# Substitutions in a minibinder directed at a bacterial response regulator

Target, a bacterial response regulator: MENEGQDVLTTGEAAQLCGVNFRTVLRWIDRGLLQAYKLPGRGDRRITRAALRSFMAAHGIPERDAPPPLPRRVLIADDEPAMARAIERVLRGAGFETAIAANGFEAGALLPTFQPGVLTLDLRMPGMDGLDVLRFLRQATLPKPFRTLVISADTEDRLAQALALGAHGVLRKPFDNAELVASVERMYLAES

Starting design, a 64-residue minibinder: GKETQRRIVRSLKRLIRRAKREGDKAAFQILKDALDFLKKRKGTNLPDAQIDYALEVVRYYAAR

Folding the sequences together gives this model.
């Protein structure tokens, strides 16, 4: 028989499996709906995996695995070397690992090997249209999820098109270092 | 391996000529960037994932 690995959960772990806030789990315990126990000498509650599964089945709650966090790696797609290096310096200073792709093909080629959490993409590169890159990436089979941040001086209409094509955020040029870091950090939030 | 990479290069050259004849500037540029990427790395061991991606690009544009 297979080993489950962890037979006892914290309230935080139980909340993740149920897709709810940990205070909701506390509420269920307080109401006697979900069985839990306290460890001696601590205030922490523990829930057996069996008790949680029985509770979830009884209340029609599908079990969820928390998705793994996106890696703190940023792939920078920009054909202007000075701009790409400037973005790289700022993001490395904020603790990200980075790689640079000089064009849209290279960006796609590096995705499976670098496996970034975030791709930054300039819409207006000479000889390349970033909207076409987004269209291609939308249709391609890629091994790992990542989020896209469009960085551009482009019109509001083209930025709206990028969002419609699946970009997860936009950052207009010009921007300062704090705006860049904040925009990239927003890509790591769990919202859709 | 290297035989697959050579086949990809031949296919890219055909597709580039087609894109040029058809005036498809976006396809032309992506295919040319792919060809340049492979040519600059001739004689090196590319990761299989990069070869597979290049092959996906060829298949996508060949089917159009």
């Amino acid at each position: 028989m297979e080993n489950e690995g962890q037979d006892v959960l914290t309230t935080g772990e139980a909340a993740q499996l149920c897709g709810v806030n940990f205070r909701t789990v506390l509420r269920w315990i307080d109401r006697g709906l979900l069985q839990a126990y306290k460890l001696p000498g601590r205030g922490d509650r523990r829930i057996t995996r069996a008790a949680l599964r029985s509770f979830m089945a009884a209340h029609g709650i599908p079990e969820r695995d928390a998705p793994p966090p996106l890696p703190r790696r940023v792939l920078i797609a920009d054909d202007e070397p000075a701009m790409a290096r400037a973005i790289e310096r700022v993001l490395r200073g904020a603790g990200f690992e980075t790689a640079i792709a000089a064009n849209g093909f290279e960006a796609g080629a590096l995705l499976p090997t670098f496996q970034p959490g975030v791709l930054t993409l300039d819409l207006r590169m000479p000889g390349m249209d970033g909207l076409d890159v987004l269209r291609f990436l939308r249709q391609a089979t890629l091994p790992k999820p990542f989020r896209t941040l469009v960085i551009s001086a482009d019109t509001e209409d083209r930025l709206a098109q990028a969002l419609a094509l699946g970009a997860h955020g936009v950052l207009r040029k010009p921007f300062d270092n704090a705006e860049l870091v904040a925009s990239v950090e927003r890509m790591y939030l769990a919202e859709s | 391996g290297k035989e697959t990479q050579r086949r990809i290069v031949r296919s890219l050259k055909r597709l580039i000529r087609r894109a040029k004849r058809e005036g498809d500037k976006a396809a032309f540029q992506i295919l040319k960037d792919a060809l340049d990427f492979l040519k600059k790395r001739k004689g090196t061991n590319l990761p299989d994932a990069q070869i597979d991606y290049a092959l996906e690009v060829v298949r996508y544009y060949a089917a159009r």

The site is a largely hydrophobic surface formed by target residues N103 to T113 and P126 to T141, with acidic side chains at E106, D129 and D132. In the starting design, binder helix 2 brings A34 and F37 against target F105, while helix 3 lays Y53 and V57 across target F105 and F136.

All structures and binding outcomes here are computed, and none is measured experimentally. Each variant is made from the running best and compared with it. Residues belong to the binder unless marked as the target's.

## D33H+V57A

Much weaker binding is computed for D33H+V57A than for the starting design. Originally, D33 rests against target N103 and V57 against target F105 and F136. The variant cannot be placed reliably, so its contacts are unknown. Alanine would cover less of the two aromatic rings, but the bulkier histidine could also be responsible. Neither is kept.

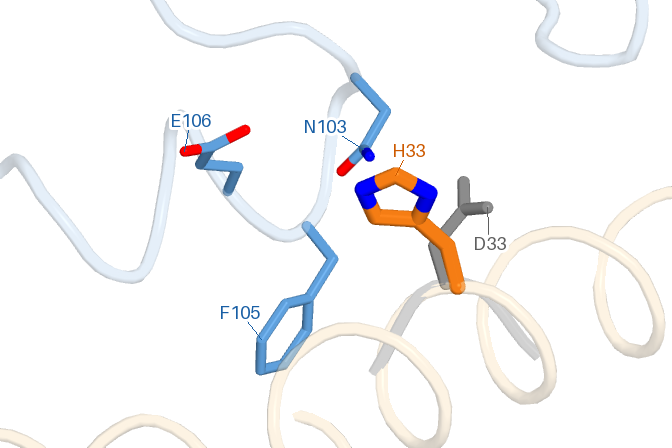
D33H near target N103, F105 and E106, with the variant laid onto the earlier pose, the old side chain gray, the new one orange and target residues blue. Here and below, any dashes link polar atoms that lie close in one sampled model; a bond that most other predictions lack is treated as absent in the text.

## P47K+E56S

In the P47K+E56S variant, predicted recognition of the target is far poorer. P47, in the loop before helix 3, lies against target T113, and E56 on helix 3 grazes target A140 and T141. No dependable pose emerges for the variant. Losing proline may loosen the loop, although that effect cannot be separated from E56S. The starting design stays.

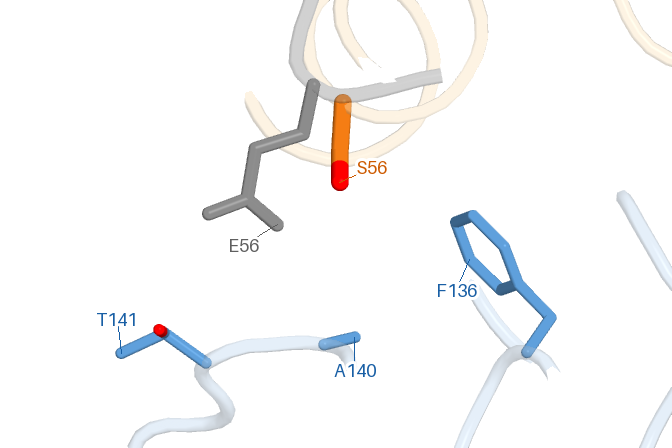
E56S near target F136, A140 and T141, with the variant laid onto the earlier pose.

## I30F

When I30F is introduced into the running best, predicted binding improves. Isoleucine at this helix 2 position hardly reaches target F105, whereas phenylalanine lies against both target G104 and F105. The ring probably fills space beside the glycine, which has no side chain. Y53 also gains a hydrogen bond to the backbone of target F105, while A34's neighbor across the interface, target F105, loses its contact with binder A54. I30F is carried forward.

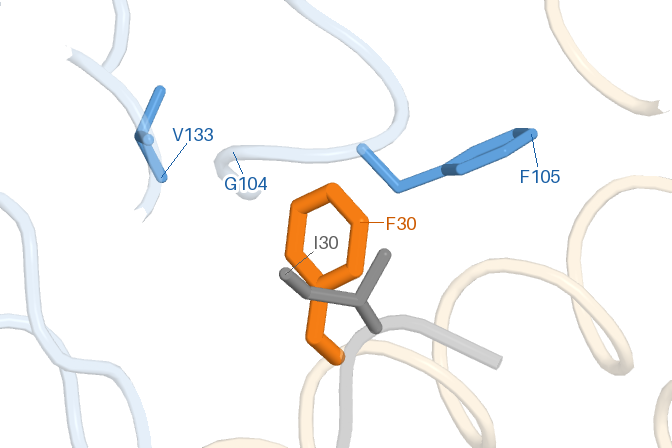
I30F beside target G104, F105 and V133.

## F30Y+Q50I

The sequence containing F30Y+Q50I is predicted to bind much more loosely. Y30 still meets target G104 and F105 and also touches target M128. On helix 3, I50 stays against target A109 and T113 but cannot make glutamine's hydrogen bond to the target A109 backbone. The bonds from Y53 and E56 to the backbones of target F105 and T141 also disappear. Either substitution could cause the decline, and both are dropped.

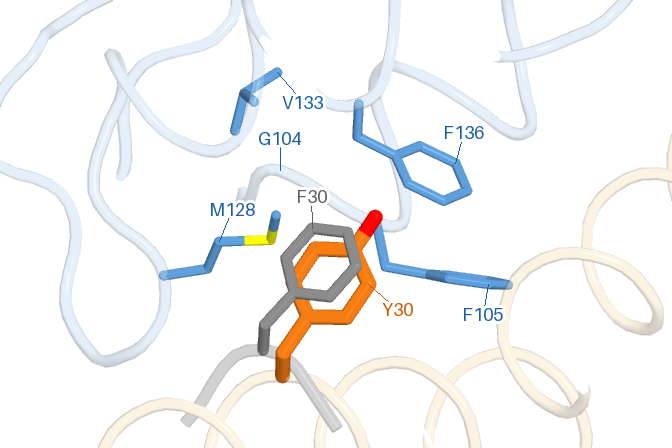
F30Y among target G104, F105, M128, V133 and F136.

## Y53Q

Computed binding is far weaker for Y53Q. On helix 3, Y53 spans target F105, G108, A109, F136 and L142 and bonds to the target F105 backbone. Glutamine holds no lasting contact, the pose shifts, and F30, A49 and Q50 each lose an interaction. A flexible amide apparently cannot replace a broad ring on this hydrophobic surface, and Y53 is retained.

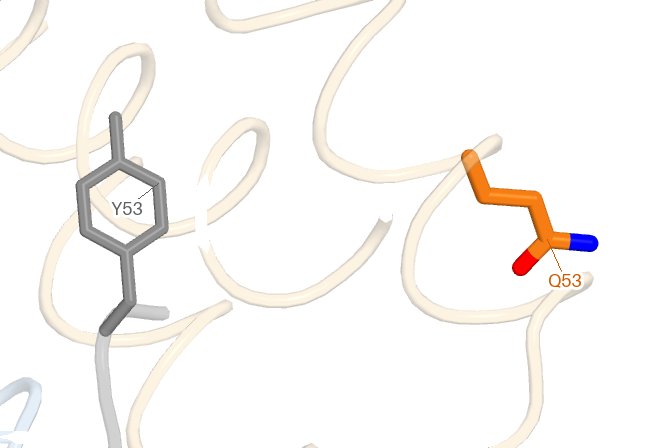
Y53Q, with the earlier binder laid onto the new pose.

## D33N+A34M

In the D33N+A34M variant, modelled recognition is much poorer. In the running best, these helix 2 neighbors touch target N103 and F105, respectively, but the variant has no trustworthy placement. Methionine may be too large for the space beside target F105, or the loss of aspartate's charge may matter. The pair is discarded.

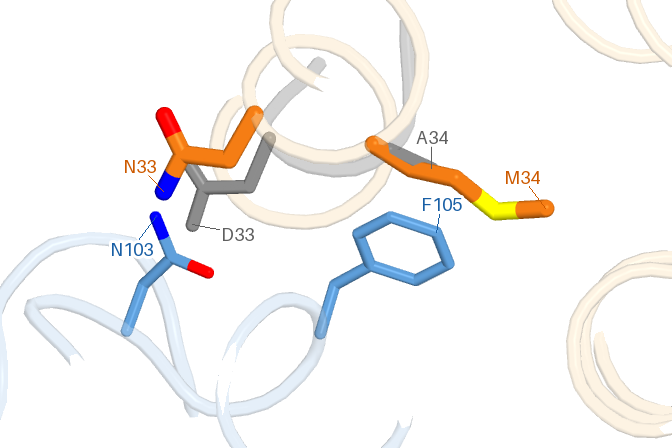
D33N+A34M beside target N103 and F105.

## A26S+A49E

When A26S+A49E enters the running best, predicted binding improves. A26 on helix 2 only brushes target G127 and D132. S26 contacts target M128 and D129, hydrogen-bonds to target D132 and the target D129 backbone, and makes a main-chain bond with target G127. On helix 3, E49 touches target P112 as alanine did. F37 loses contact with target E106, and Q50 with target T113. The serine's polar network is the likelier source of the gain, though the pair does not isolate it. Both substitutions are carried forward.

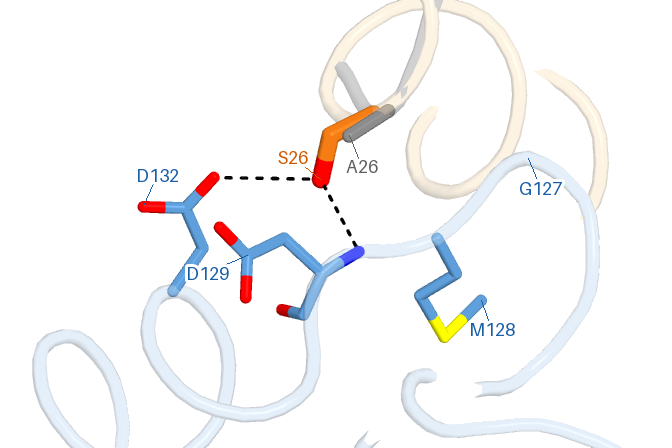
A26S near target G127, M128, D129 and D132, with the earlier binder laid onto the new pose.

## E49G+Q50H

The sequence containing E49G+Q50H is expected to bind far more loosely. G49 keeps little contact with target P112, and H50 leans on target A109 without glutamine's bond to its backbone. Glycine may also destabilize the beginning of helix 3. Any of these effects could contribute, and the running best is unchanged.

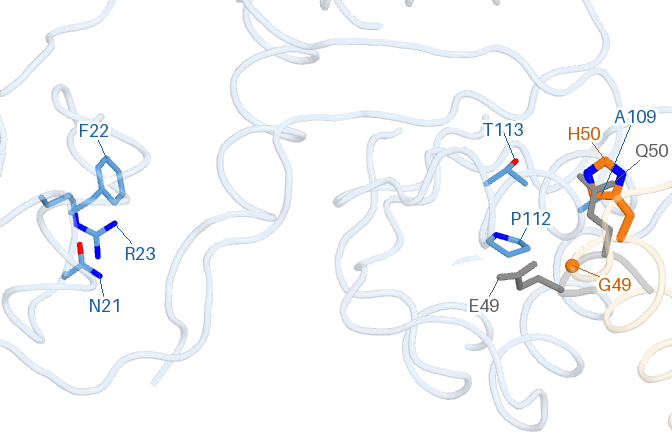
E49G+Q50H with target A109, P112 and T113, and target N21 to R23 nearby.

## E49S+Y53F

Much weaker binding is computed for E49S+Y53F. S49 still touches target P112, and F53 covers the same target residues as tyrosine, but without a hydroxyl it loses the bond to the target F105 backbone. Packing of S26 against target D129 and of F30 against target V133 also lapses. This suggests that the ring alone is insufficient, although E49S may share the cost. Neither is adopted.

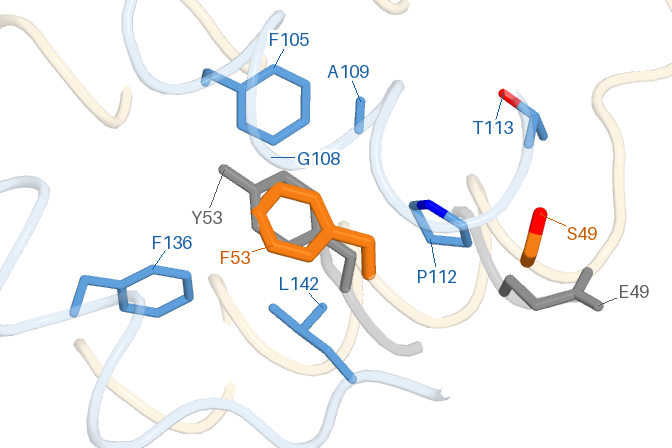
E49S+Y53F among target F105, G108, A109, P112 and F136.

## D33T+R64G

In the D33T+R64G variant, predicted recognition is far poorer. T33 preserves the contact with target N103, while glycine at the C terminus gives up R64's salt bridge to target D132 and merely skims target R42. S26 loses its bond and packing with target D129, and F30 loses target V133. The missing salt bridge and threonine's low helix propensity are both plausible causes. The pair is not kept.

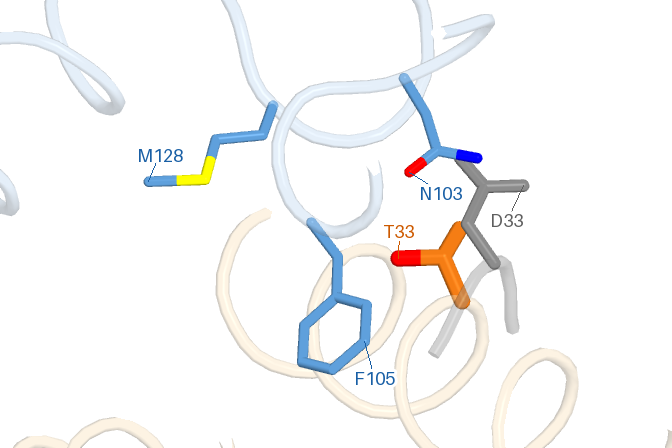
D33T near target N103, F105 and M128.

## F37W

When F37W is introduced, predicted binding holds about steady. Tryptophan on helix 2 keeps the contacts with target F105 and A109 and adds target E106. Q50 regains target T113, while F30 loses target M128. The position seems to have room for a larger ring without benefiting from it, and F37 remains in the running best.

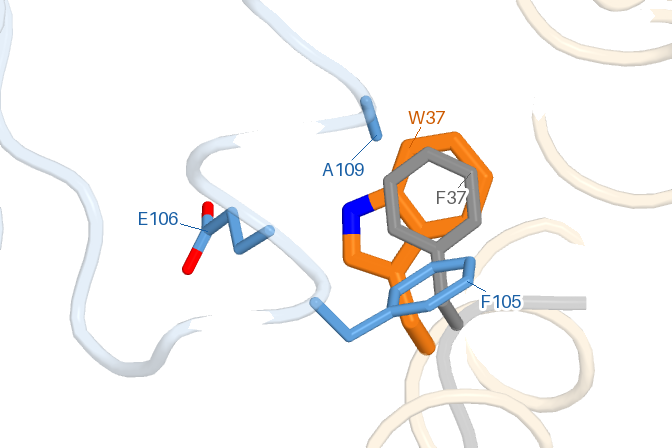
F37W beside target F105, E106 and A109.

## F30Y

The sequence containing F30Y alone is predicted to bind much more loosely. F30 sits among target G104, F105, M128 and V133, whereas Y30 meets target G108 and L142 in a different pose. The nonpolar pocket probably accommodates the extra hydroxyl poorly, which would also fit the result for F30Y+Q50I. F30 stays.

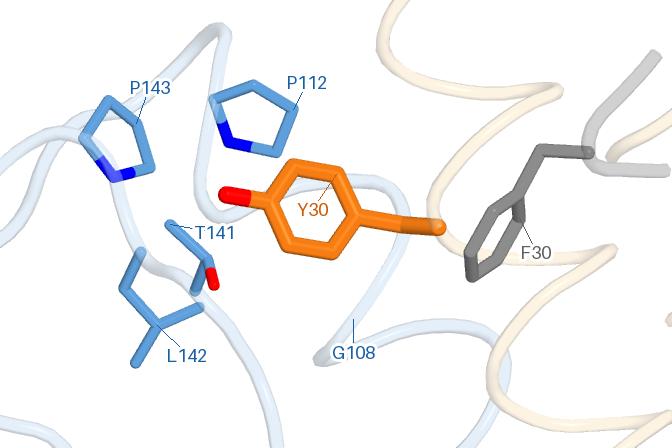
F30Y near target G108, P112 and L142, with the earlier binder laid onto the new pose.

## F30W

Far weaker binding is computed for F30W. The binder again adopts another pose, with W30 against target G108, L111, P112, F136, L137 and L142 instead of in phenylalanine's pocket. The indole is probably too large for the original space, and its extensive new contacts do not appear to compensate. The substitution is dropped.

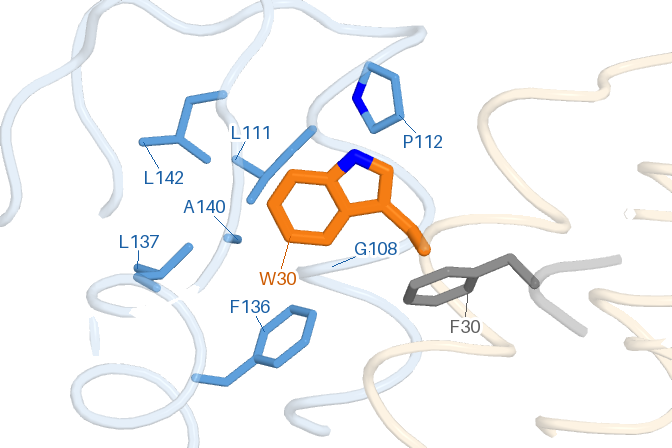
F30W among target G108, L111, P112, F136, L137 and L142, with the earlier binder laid onto the new pose.

## S26K+A34V

In the S26K+A34V variant, modelled recognition is much poorer. K26 replaces serine's network with salt bridges to target D129 and D132 and a bond to the target G127 backbone. V34 still touches target F105. Despite new contacts at Q29, F30 and A54, F30 parts from target G104 and V133, and Y53 loses its backbone bond. One or both larger side chains may push these rings out of place, so the salt bridges bring no net gain. Neither is retained.

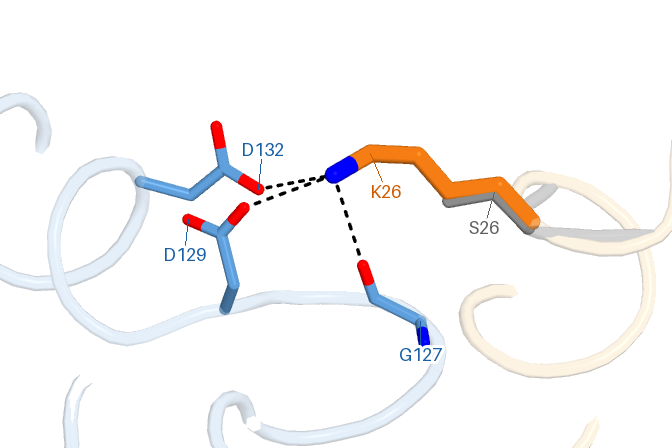
S26K near target G127, D129 and D132, with the earlier binder laid onto the new pose.

## S26A+N45D

When S26A+N45D is introduced, predicted binding declines. Alanine loses serine's hydrogen bonds and only grazes target G127 and M128. F30 loses target V133, although F37 and Q50 recover target E106 and T113. Loop position 45 has no persistent target contact as either residue, so the lost hydroxyl is the simpler explanation, though the added charge may contribute. The running best stands.

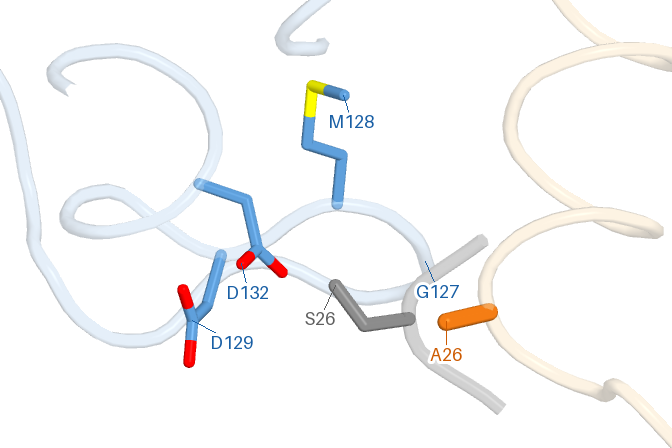
S26A beside target G127, M128, D129 and D132.

## F30I

The sequence containing F30I is expected to bind far more loosely. Of the pocket around F30, isoleucine reaches only target M128. Q50 regains target T113, but S26 and Y53 lose their bonds to the backbones of target D129 and F105. Phenylalanine thus appears both to fill the pocket and to support interactions on both helices. It is retained.

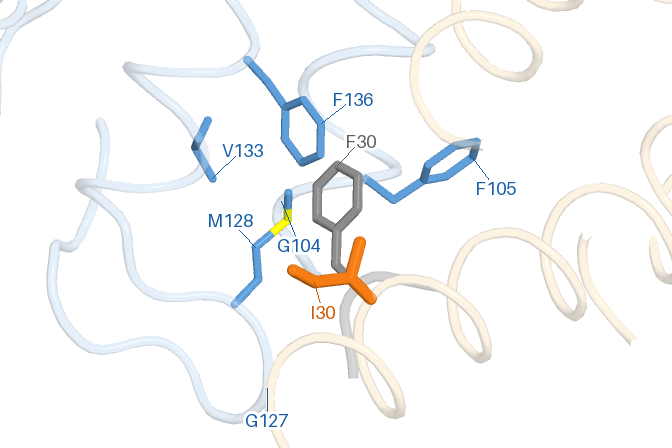
F30I among target G104, F105, M128 and V133.

## A34G+E56Q

Tighter binding is computed for A34G+E56Q. G34 gives up most of alanine's contact with target F105. Q56 touches target F136 as glutamate did, but now also lies against target T141, and its hydrogen bond goes to that residue's backbone. F37 and Q50 regain target E106 and T113, while S26 loses its packing against target D129. Glycine may let helix 2 settle closer, or the neutral amide may suit this edge better. The effects are not separated, and both substitutions are carried forward.

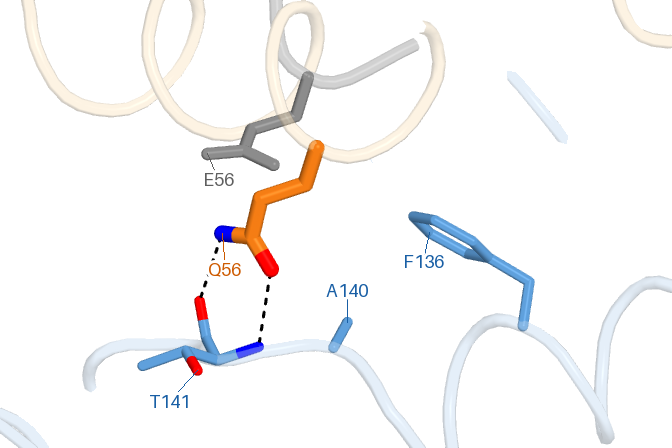
E56Q beside target F136, A140 and T141.

## S26A+F30I

In the S26A+F30I variant, predicted recognition is far poorer. A26 loses the hydrogen bonds to target D129 and D132, and I30 touches only target F105. Q29 also loses target M128, and Y53 its bond to the target F105 backbone. The losses agree with the earlier reversions at these positions, though their shares are unknown. Neither substitution is kept.

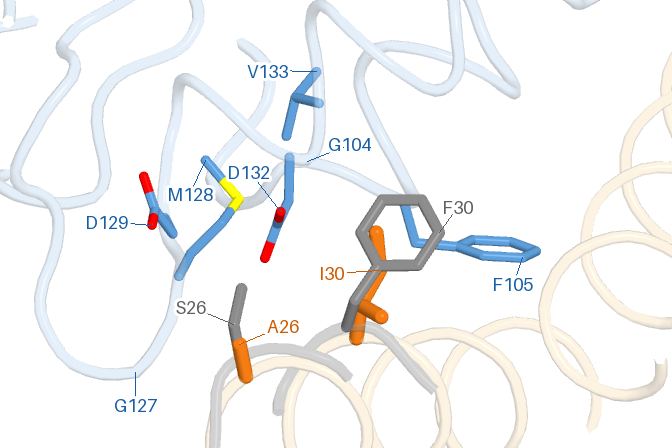
S26A+F30I among target G104, F105, M128, D129, D132 and V133.

## The design with A26S+I30F+A34G+A49E+E56Q

The overall best is the variant produced by A34G+E56Q. It is predicted to bind far better than the starting design, and its interface is modelled with confidence.

Final sequence: GKETQRRIVRSLKRLIRRAKREGDKSAFQFLKDGLDFLKKRKGTNLPDEQIDYALQVVRYYAAR

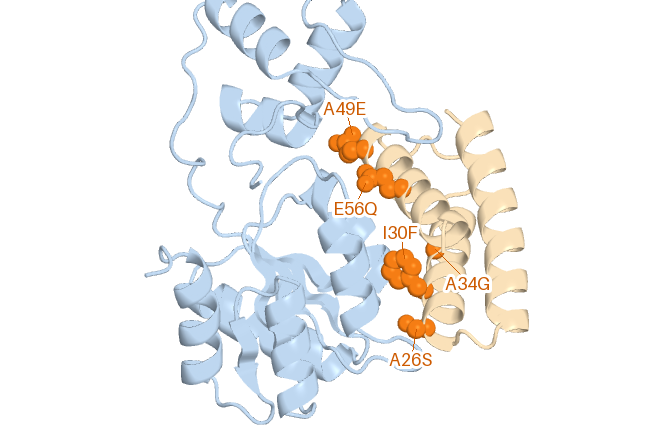
The whole final complex, with the target pale blue, the binder pale orange and side chains that differ from the start shown as orange spheres.

## What the predictions favor

The predictions favor two aromatic anchors around target F105. Position 30 prefers phenylalanine in the pocket of target G104, F105, M128 and V133. Position 53 prefers tyrosine, whose ring covers target F105, G108, A109 and F136 while its hydroxyl bonds to the target backbone. F37, V57 and Y60 extend this hydrophobic face, and position 37 also tolerates tryptophan.

Around that core, the favored designs place neutral hydrogen-bonding side chains against the target backbone: S26 at target D129, with a further bond to target D132, Q50 at target A109, and Q56 at target T141. They also keep position 34 small and retain D33, P47 and R64. These preferences come from paired substitutions and are less certain.

The clearest things to avoid are isoleucine, tyrosine or tryptophan at position 30 and loss of the ring at position 53. Extra bulk or salt bridges bring no predicted benefit in variants where these anchors lose their fit.